# Mutating a nanobody against a TetR family regulator

The target was a TetR family transcriptional regulator from Sediminispirochaeta.

Target sequence: MSSRPLISACALKLFAERGYDAVGVQEIVDAAGITKPSLYHHFGSKKGLLEQLIAPLFQEVNEALARAASYHHDLPRNLDQAAACFFSFAEKQPLFSRLMLSMIHAPLKSEARLVVQPWLEEQYHTFENLFRLASGDHGNMKGRSKPFAATFLGMLHTYVSLFLDGNTDFDERVRHEAVRQFSYGIYS

Starting nanobody sequence, numbered sequentially: QVQLVESGGGSVQAGGSLRLSCAASGVTKYINLMGWFRQAPGKQREFVAAIWRYPDRTYYADSVKGRFTITRDNAKNTMYLQMDSLKPEDTAVYYCNALDLRIGSPITQYWGQGTQVTVSS

Predicted structure:
């Protein structure tokens, strides 16, 4: 029972560094100083390890996004809070953020893409629902919730990528400019 | 360089409580997993508890669940182990541990010097 968090930590680093498909089980157990049977006892498979590793992390960020996106007739506040929580999570979890971006962009039908897909769909649904509700107060937005959600989520992912590459910090100015730039497109 | 220094060990009667501290220096955002291990005389070092930096997720060995609580103060870079309802079998040297998961480097474990906990019946 003593090795489970250690295996998860080693796997997270290796998956974030080289991508899920490029990392073998032997490399993970070598890094953790354990055996393959011990890893399989805890996780069942490499896929099981990935699923169990990312689930609590996606649950945390997606629940925070859902809270930020709870509509109370103030869409600008929702967008600012969603960006703030997403960027804050990326600052605190750079390895997971690298892994998330790599899985989102993995080849279709790859194991990594299939595993990440329900979590990504949850993020899209959160923002699609936000823009759908906001369209009740902003008639020009009706019927546009899907492209708005895709563009907003894409902006969040792009800024995380810039942060991970050392090309931006996440301060209030950067967040404000990103959300403001997006907002000009949706209110027109 | 990451350095870990334990404190708070001592002697206590069964049923008592102690709080261990692990002060960390040189910590980066890539030190995401920290924990406590213990080693009784003539036994192998065993896992006690671990905490992720974010999300705040904790793990406990079955033998300490419900009695021990791991917490972290990120502002002070200090990890704590609150040990309640102590038993003689909890007697051991307790070690603080941290994993460096930095991209581009091998995974490195850092260990403190250890602090003695003695629980008498």

Nothing here was measured: every structure and every effect on binding is a prediction.

## CDR2 and CDR3 against the target's helices

Round 1 introduced p.Pro55His into the binder's CDR2, and predicted affinity was lower than for the starting design. Pro55 had packed against target Leu57 and Glu60, whereas the histidine variant could not be placed reliably. A larger, polar ring may have suited this helical surface poorly, and the mutation was dropped.

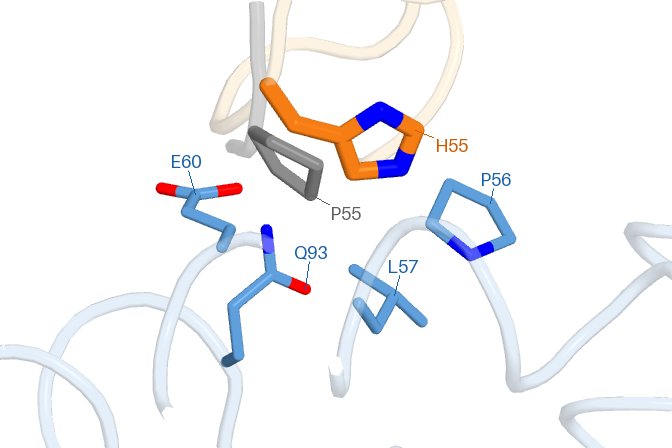
The p.Pro55His site, with the old side chain in gray, the new one in orange, and target Pro56, Leu57, Glu60 and Gln93 in blue. The close-ups each come from a single predicted structure, whose polar contacts are dashed; a bond that most other predictions lack is treated as absent in the text.

In round 2, p.Gly104Val in CDR3 had a strongly negative predicted effect. The glycine backbone had hydrogen-bonded to target Glu17, and valine left the binding mode uncertain. Glycine permits tight turns that a branched residue resists, so the loop probably needed its flexibility or small size.

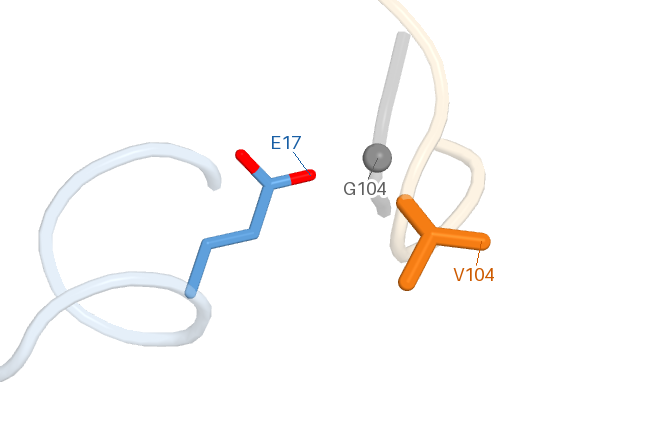
Binder p.Gly104Val beside target Glu17.

Round 3 tested p.Leu101Val, also in CDR3, and predicted affinity was about the same. Leucine had touched target Ala9, Lys13 and Leu95; the shorter valine kept the latter two. Elsewhere, binder Trp52 gained a contact with target Leu53, while binder Phe47 lost its contact with target Pro5. A smaller hydrophobic residue seemed adequate, but Leu101 stayed.

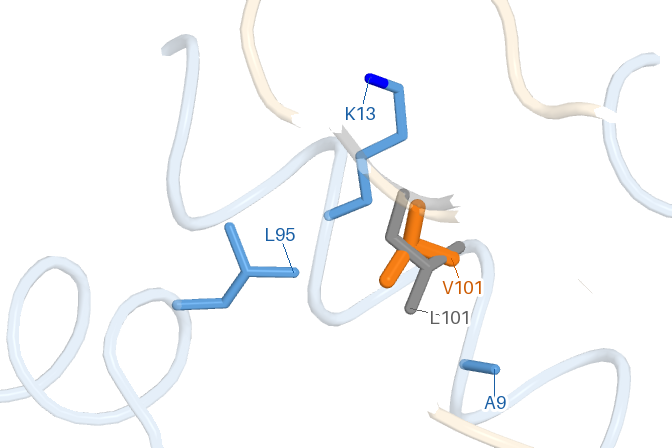
Binder p.Leu101Val with target Ala9, Lys13 and Leu95.

Round 4 combined p.Tyr30Met and p.Asn32Lys in CDR1 with p.Tyr54Phe in CDR2. The variant was predicted to bind far worse. Binder Tyr30 had rested on target Pro94 and Leu95, and binder Asn32 had hydrogen-bonded to target Gln93. Binder Tyr54 had packed against target Lys92 and Gln93, with a backbone hydrogen bond to the latter. With all three changed, no dependable complex emerged, and this round could not assign the loss to any one mutation.

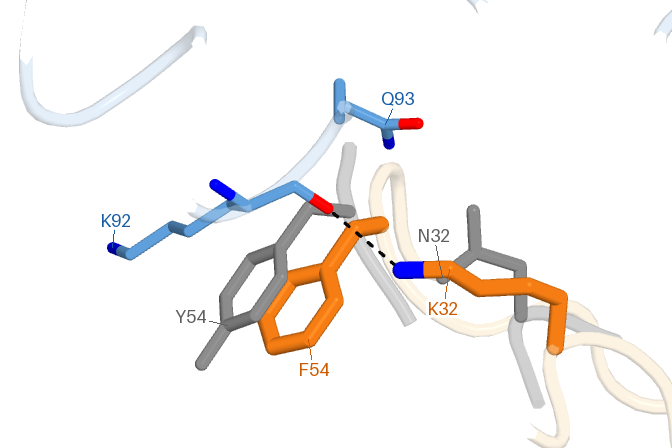
Binder p.Tyr54Phe and p.Asn32Lys near target Lys92 and Gln93.

With p.Ile107Thr in CDR3, round 5 gave lower predicted affinity. Isoleucine had lain against target Cys10 and Lys13, and the variant's contacts could not be established. Threonine is smaller and polar, so it plausibly covered the cysteine and the lysine's hydrocarbon stem less well. The starting design remained the running best.

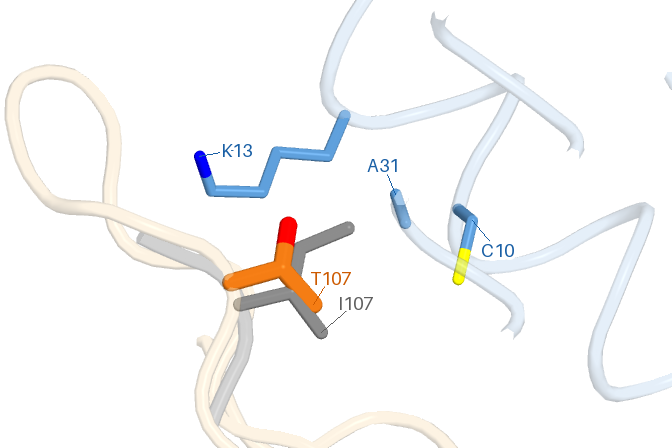
Binder p.Ile107Thr with target Cys10, Lys13 and Ala31.

## Around target Lys92 and Gln93

Round 6 made p.Tyr54Phe alone, and the design was predicted to bind better. Phenylalanine kept the packing on target Lys92 and the backbone hydrogen bond to Gln93, though it no longer packed against Gln93. Binder Phe47 also lost its contact with target Pro5. These contacts did not explain the gain; perhaps the tyrosine hydroxyl had been shielded from water without finding a partner. Phe54 entered the running best, and the result suggested that the loss in round 4 involved one or both CDR1 mutations.

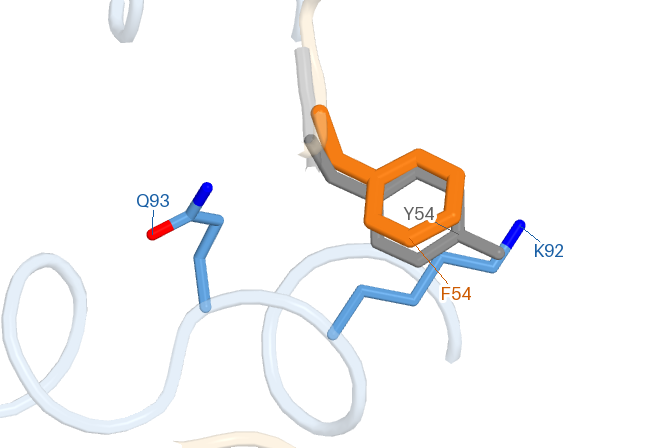
Binder p.Tyr54Phe beside target Lys92 and Gln93.

The predicted effect of p.Phe54Leu, in round 7, was negative. Leucine preserved both the contact with target Lys92 and the backbone bond to Gln93, but neighboring binder Pro55 lost touch with target Glu60. The flat aromatic ring may have positioned CDR2 better than a branched aliphatic chain could. Phe54 was retained.

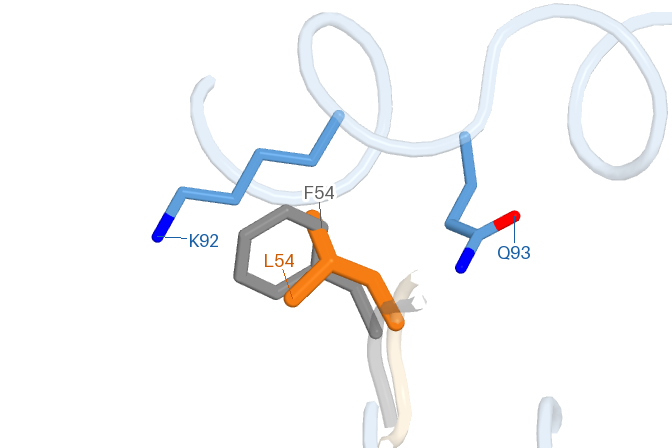
Binder p.Phe54Leu beside target Lys92 and Gln93.

Round 8 brought together p.Leu33Arg, p.Phe54Leu and p.Ser105Ile, one in each CDR, and predicted affinity was far lower. In the running best, Leu33 had packed on target Pro5, Phe54 had engaged target Lys92 and Gln93, and Ser105 had made a backbone hydrogen bond to target Lys13. The variant had no trustworthy placement and was discarded. Leu54 had already been unfavorable alone, and a charged arginine at a nonpolar contact may have added to the cost, but neither its share nor that of Ile105 was isolated.

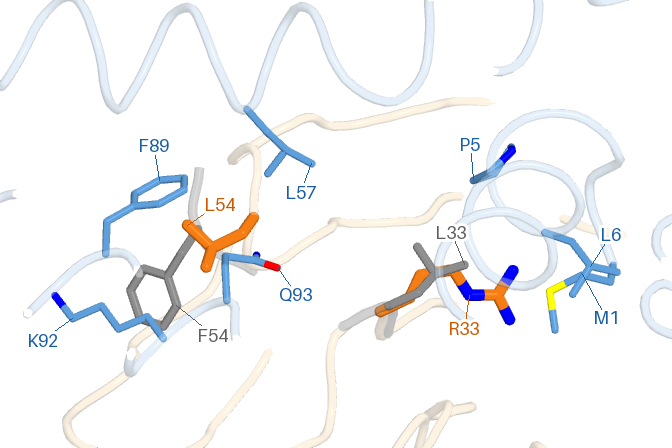
Binder p.Phe54Leu and p.Leu33Arg laid onto the earlier design's pose, with target residues including Pro5, Leu6, Lys92 and Gln93.

In round 9, p.Asn32Gln in CDR1 gave higher predicted affinity. Glutamine kept asparagine's hydrogen bond to target Gln93 and added one to the backbone of target Lys92, while binder Phe54 gained a contact with target Glu60. The extra methylene group probably let the same amide chemistry reach farther. Gln32 was carried forward.

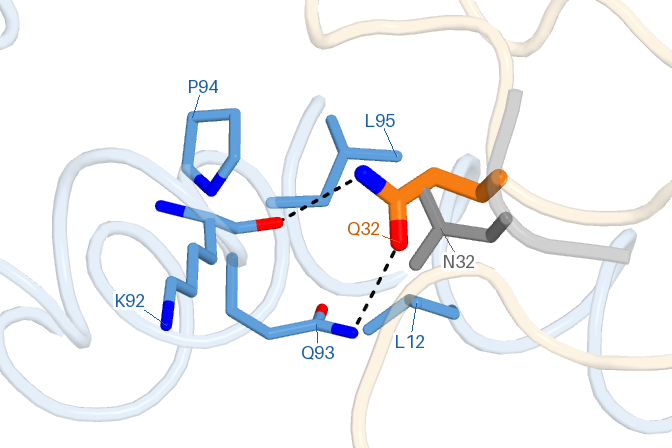
Binder p.Asn32Gln among target Leu12, Lys92, Gln93, Pro94 and Leu95.

Round 10 changed the same position with p.Gln32Tyr, which was predicted to bind worse. Tyrosine packed against target Leu12, Gln93, Pro94 and Leu95 and hydrogen-bonded to the Leu95 backbone, but gave up both of glutamine's bonds. Broader contact apparently did not repay that loss, or the cost of fitting a bulky ring. The running best kept Gln32.

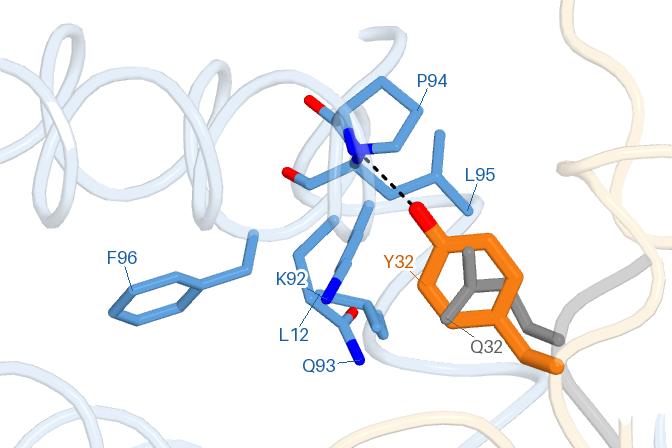
Binder p.Gln32Tyr with target Leu12 and the stretch from Lys92 to Phe96.

## The periphery and the target's N-terminal helix

Round 11 placed p.Gln109Glu in CDR3, with a neutral predicted effect. Neither residue made a lasting contact with the target, so the new negative charge presumably had little to act on. The mutation was not kept.

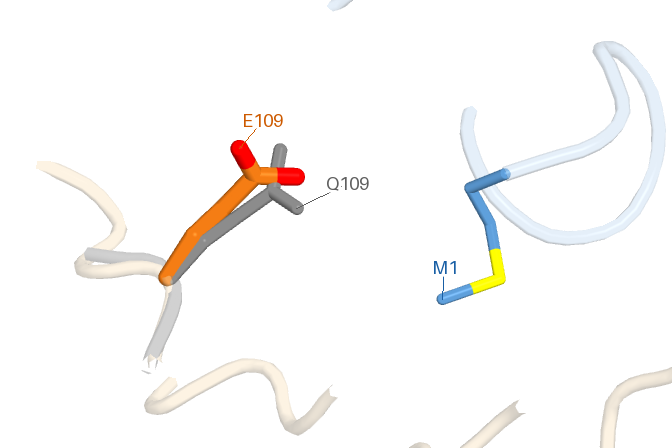
Binder p.Gln109Glu with target Met1.

After p.Ile31Asn in CDR1, in round 12, predicted affinity was essentially unchanged. Position 31 did not consistently touch the target in either form. Binder Gln32 nevertheless lost its hydrogen bonds to target Lys92 and Gln93, and binder Phe54 lost its contact with target Glu60. Those losses carried no evident cost, a reason for caution in crediting round 9 to hydrogen bonding alone. The running best stayed as it was.

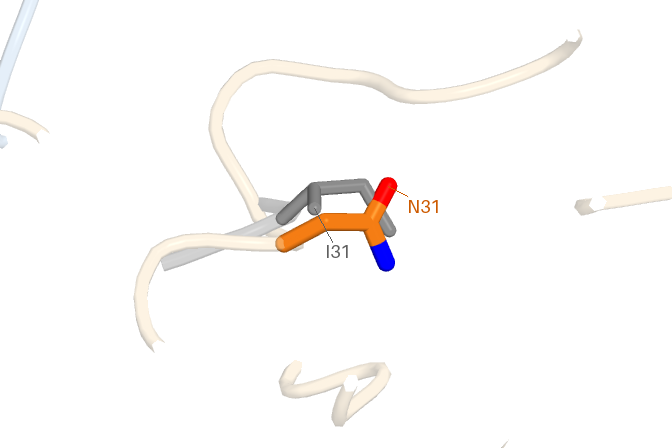
Binder p.Ile31Asn, with no target residue close enough to be drawn.

Round 13 tried p.Tyr59Phe in CDR2, and the variant was predicted to bind about as well as the running best. Both rings packed on target Pro5, suggesting that the hydroxyl contributed little. Tyr59 remained.

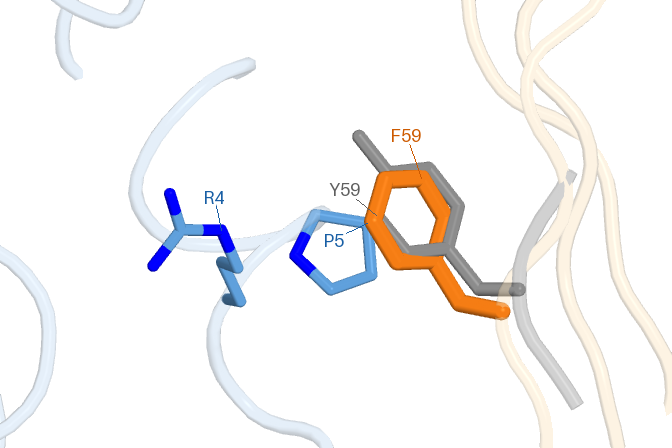
Binder p.Tyr59Phe beside target Arg4 and Pro5.

For p.Leu33Gly in CDR1, tested in round 14, the predicted effect was strongly negative. Leucine had packed against target Pro5, and without its side chain the binder found no well-defined position. Glycine probably left a gap and loosened the backbone. This reading also fitted round 8, in which the same leucine had been replaced.

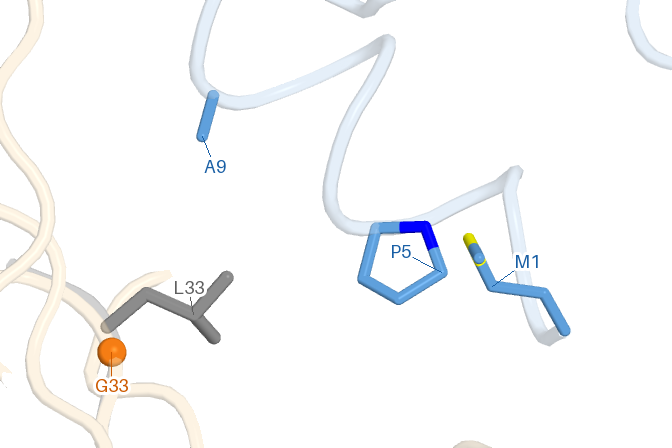
Binder p.Leu33Gly with target Met1, Pro5 and Ala9.

Round 15 introduced p.Leu99Val in CDR3, and predicted affinity hardly moved. Valine touched target Leu6 as leucine had, so either aliphatic side chain appeared sufficient. Leu99 was left in place.

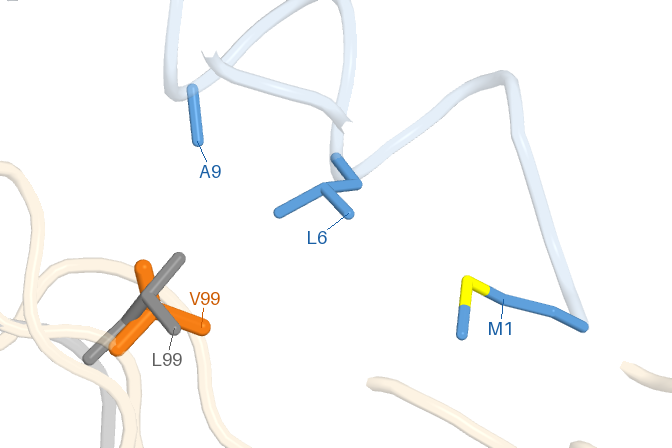
Binder p.Leu99Val with target Met1, Leu6 and Ala9.

In round 16, the CDR3 variant p.Leu101Glu was predicted to bind far worse. Leucine had sat among target Ala9, Lys13 and Leu95, while glutamate yielded no reliable arrangement. A nearby lysine might seem to invite a salt bridge, but the tolerance of valine in round 3 pointed to a mainly hydrophobic site, where burying a carboxylate would be costly. Leu101 again stayed.

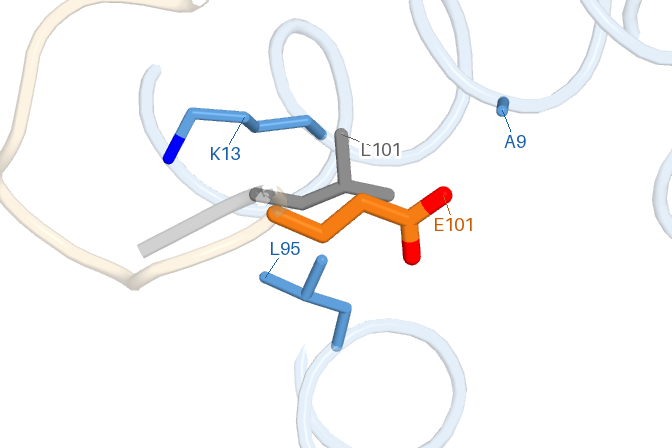
Binder p.Leu101Glu among target Ala9, Lys13 and Leu95.

## CDR2 and the helix bearing target Pro56

Round 17 joined p.Ile31Asn in CDR1 with p.Pro55Ile and p.Arg57Val in CDR2, and the predicted effect was positive. Binder Pro55 had by then touched only target Glu60, whereas Ile55 reached both Leu57 and Glu60. Binder Val57 packed on target Pro56, as arginine had. Meanwhile, binder Gln32 lost its bond to target Gln93, and binder Phe54 lost contacts with target Glu60 and Phe89.

Since p.Ile31Asn alone had been neutral, the gain probably involved the CDR2 pair, whose branched hydrophobic side chains may have fitted this helix better. Their separate contributions were unknown, and all three mutations were carried forward.

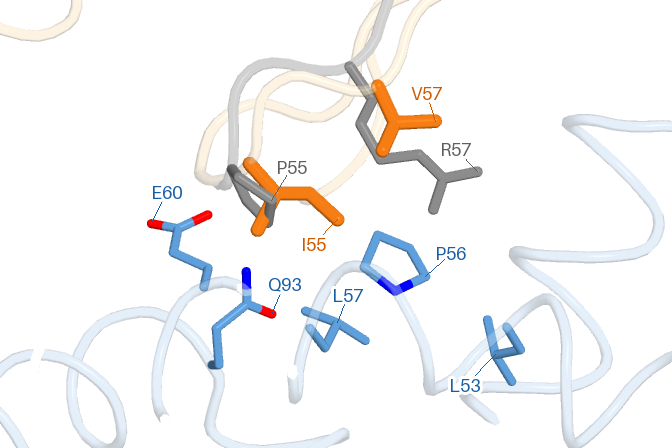
Binder p.Pro55Ile and p.Arg57Val with target Leu53, Pro56, Leu57, Glu60 and Gln93.

## The interface as a whole

The design from round 17 was the best overall, carrying p.Ile31Asn, p.Asn32Gln, p.Tyr54Phe, p.Pro55Ile and p.Arg57Val. It was predicted to bind far better than the starting nanobody, and its interface was modelled with confidence.

Final nanobody sequence: QVQLVESGGGSVQAGGSLRLSCAASGVTKYNQLMGWFRQAPGKQREFVAAIWRFIDVTYYADSVKGRFTITRDNAKNTMYLQMDSLKPEDTAVYYCNALDLRIGSPITQYWGQGTQVTVSS

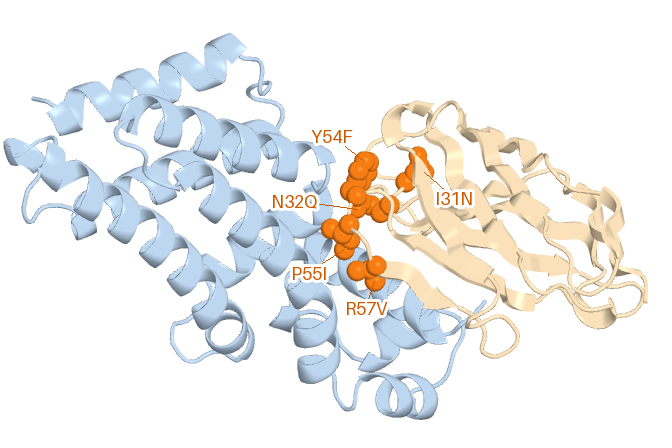
The final complex, with the target in pale blue, the binder in pale orange, and side chains that differ from the start as orange spheres.

The predictions favored a binder that covered the target's N-terminal helix with nonpolar side chains. Binder Leu33, Phe47, Ala50 and Tyr59 surrounded target Pro5, and binder Trp52 lay on target Ser8, Ala9 and Leu12. Leu99, Leu101 and Ile107 of CDR3 extended this cover, with valine tolerated at 99 or 101, as was phenylalanine at 59 in CDR2. Backbone hydrogen bonds from binder Arg102, Gly104 and Ser105 tied CDR3 to target Lys13 and Glu17.

Near target Lys92, the preferred binder residues were glutamine at 32 and phenylalanine at 54, while binder Lys29, Tyr30 and Ile103 covered the adjoining patch around target Pro94 and Leu95. Against target Pro56, Leu57 and Glu60, the favored design presented isoleucine at 55 and valine at 57, tested only together.

On the binder, the predictions argued against removing the side chain at 33, putting an acidic residue at 101 or a small polar one at 107, and replacing Gly104 with a branched residue. They also disfavored tyrosine at 32, leucine at 54 and histidine at 55.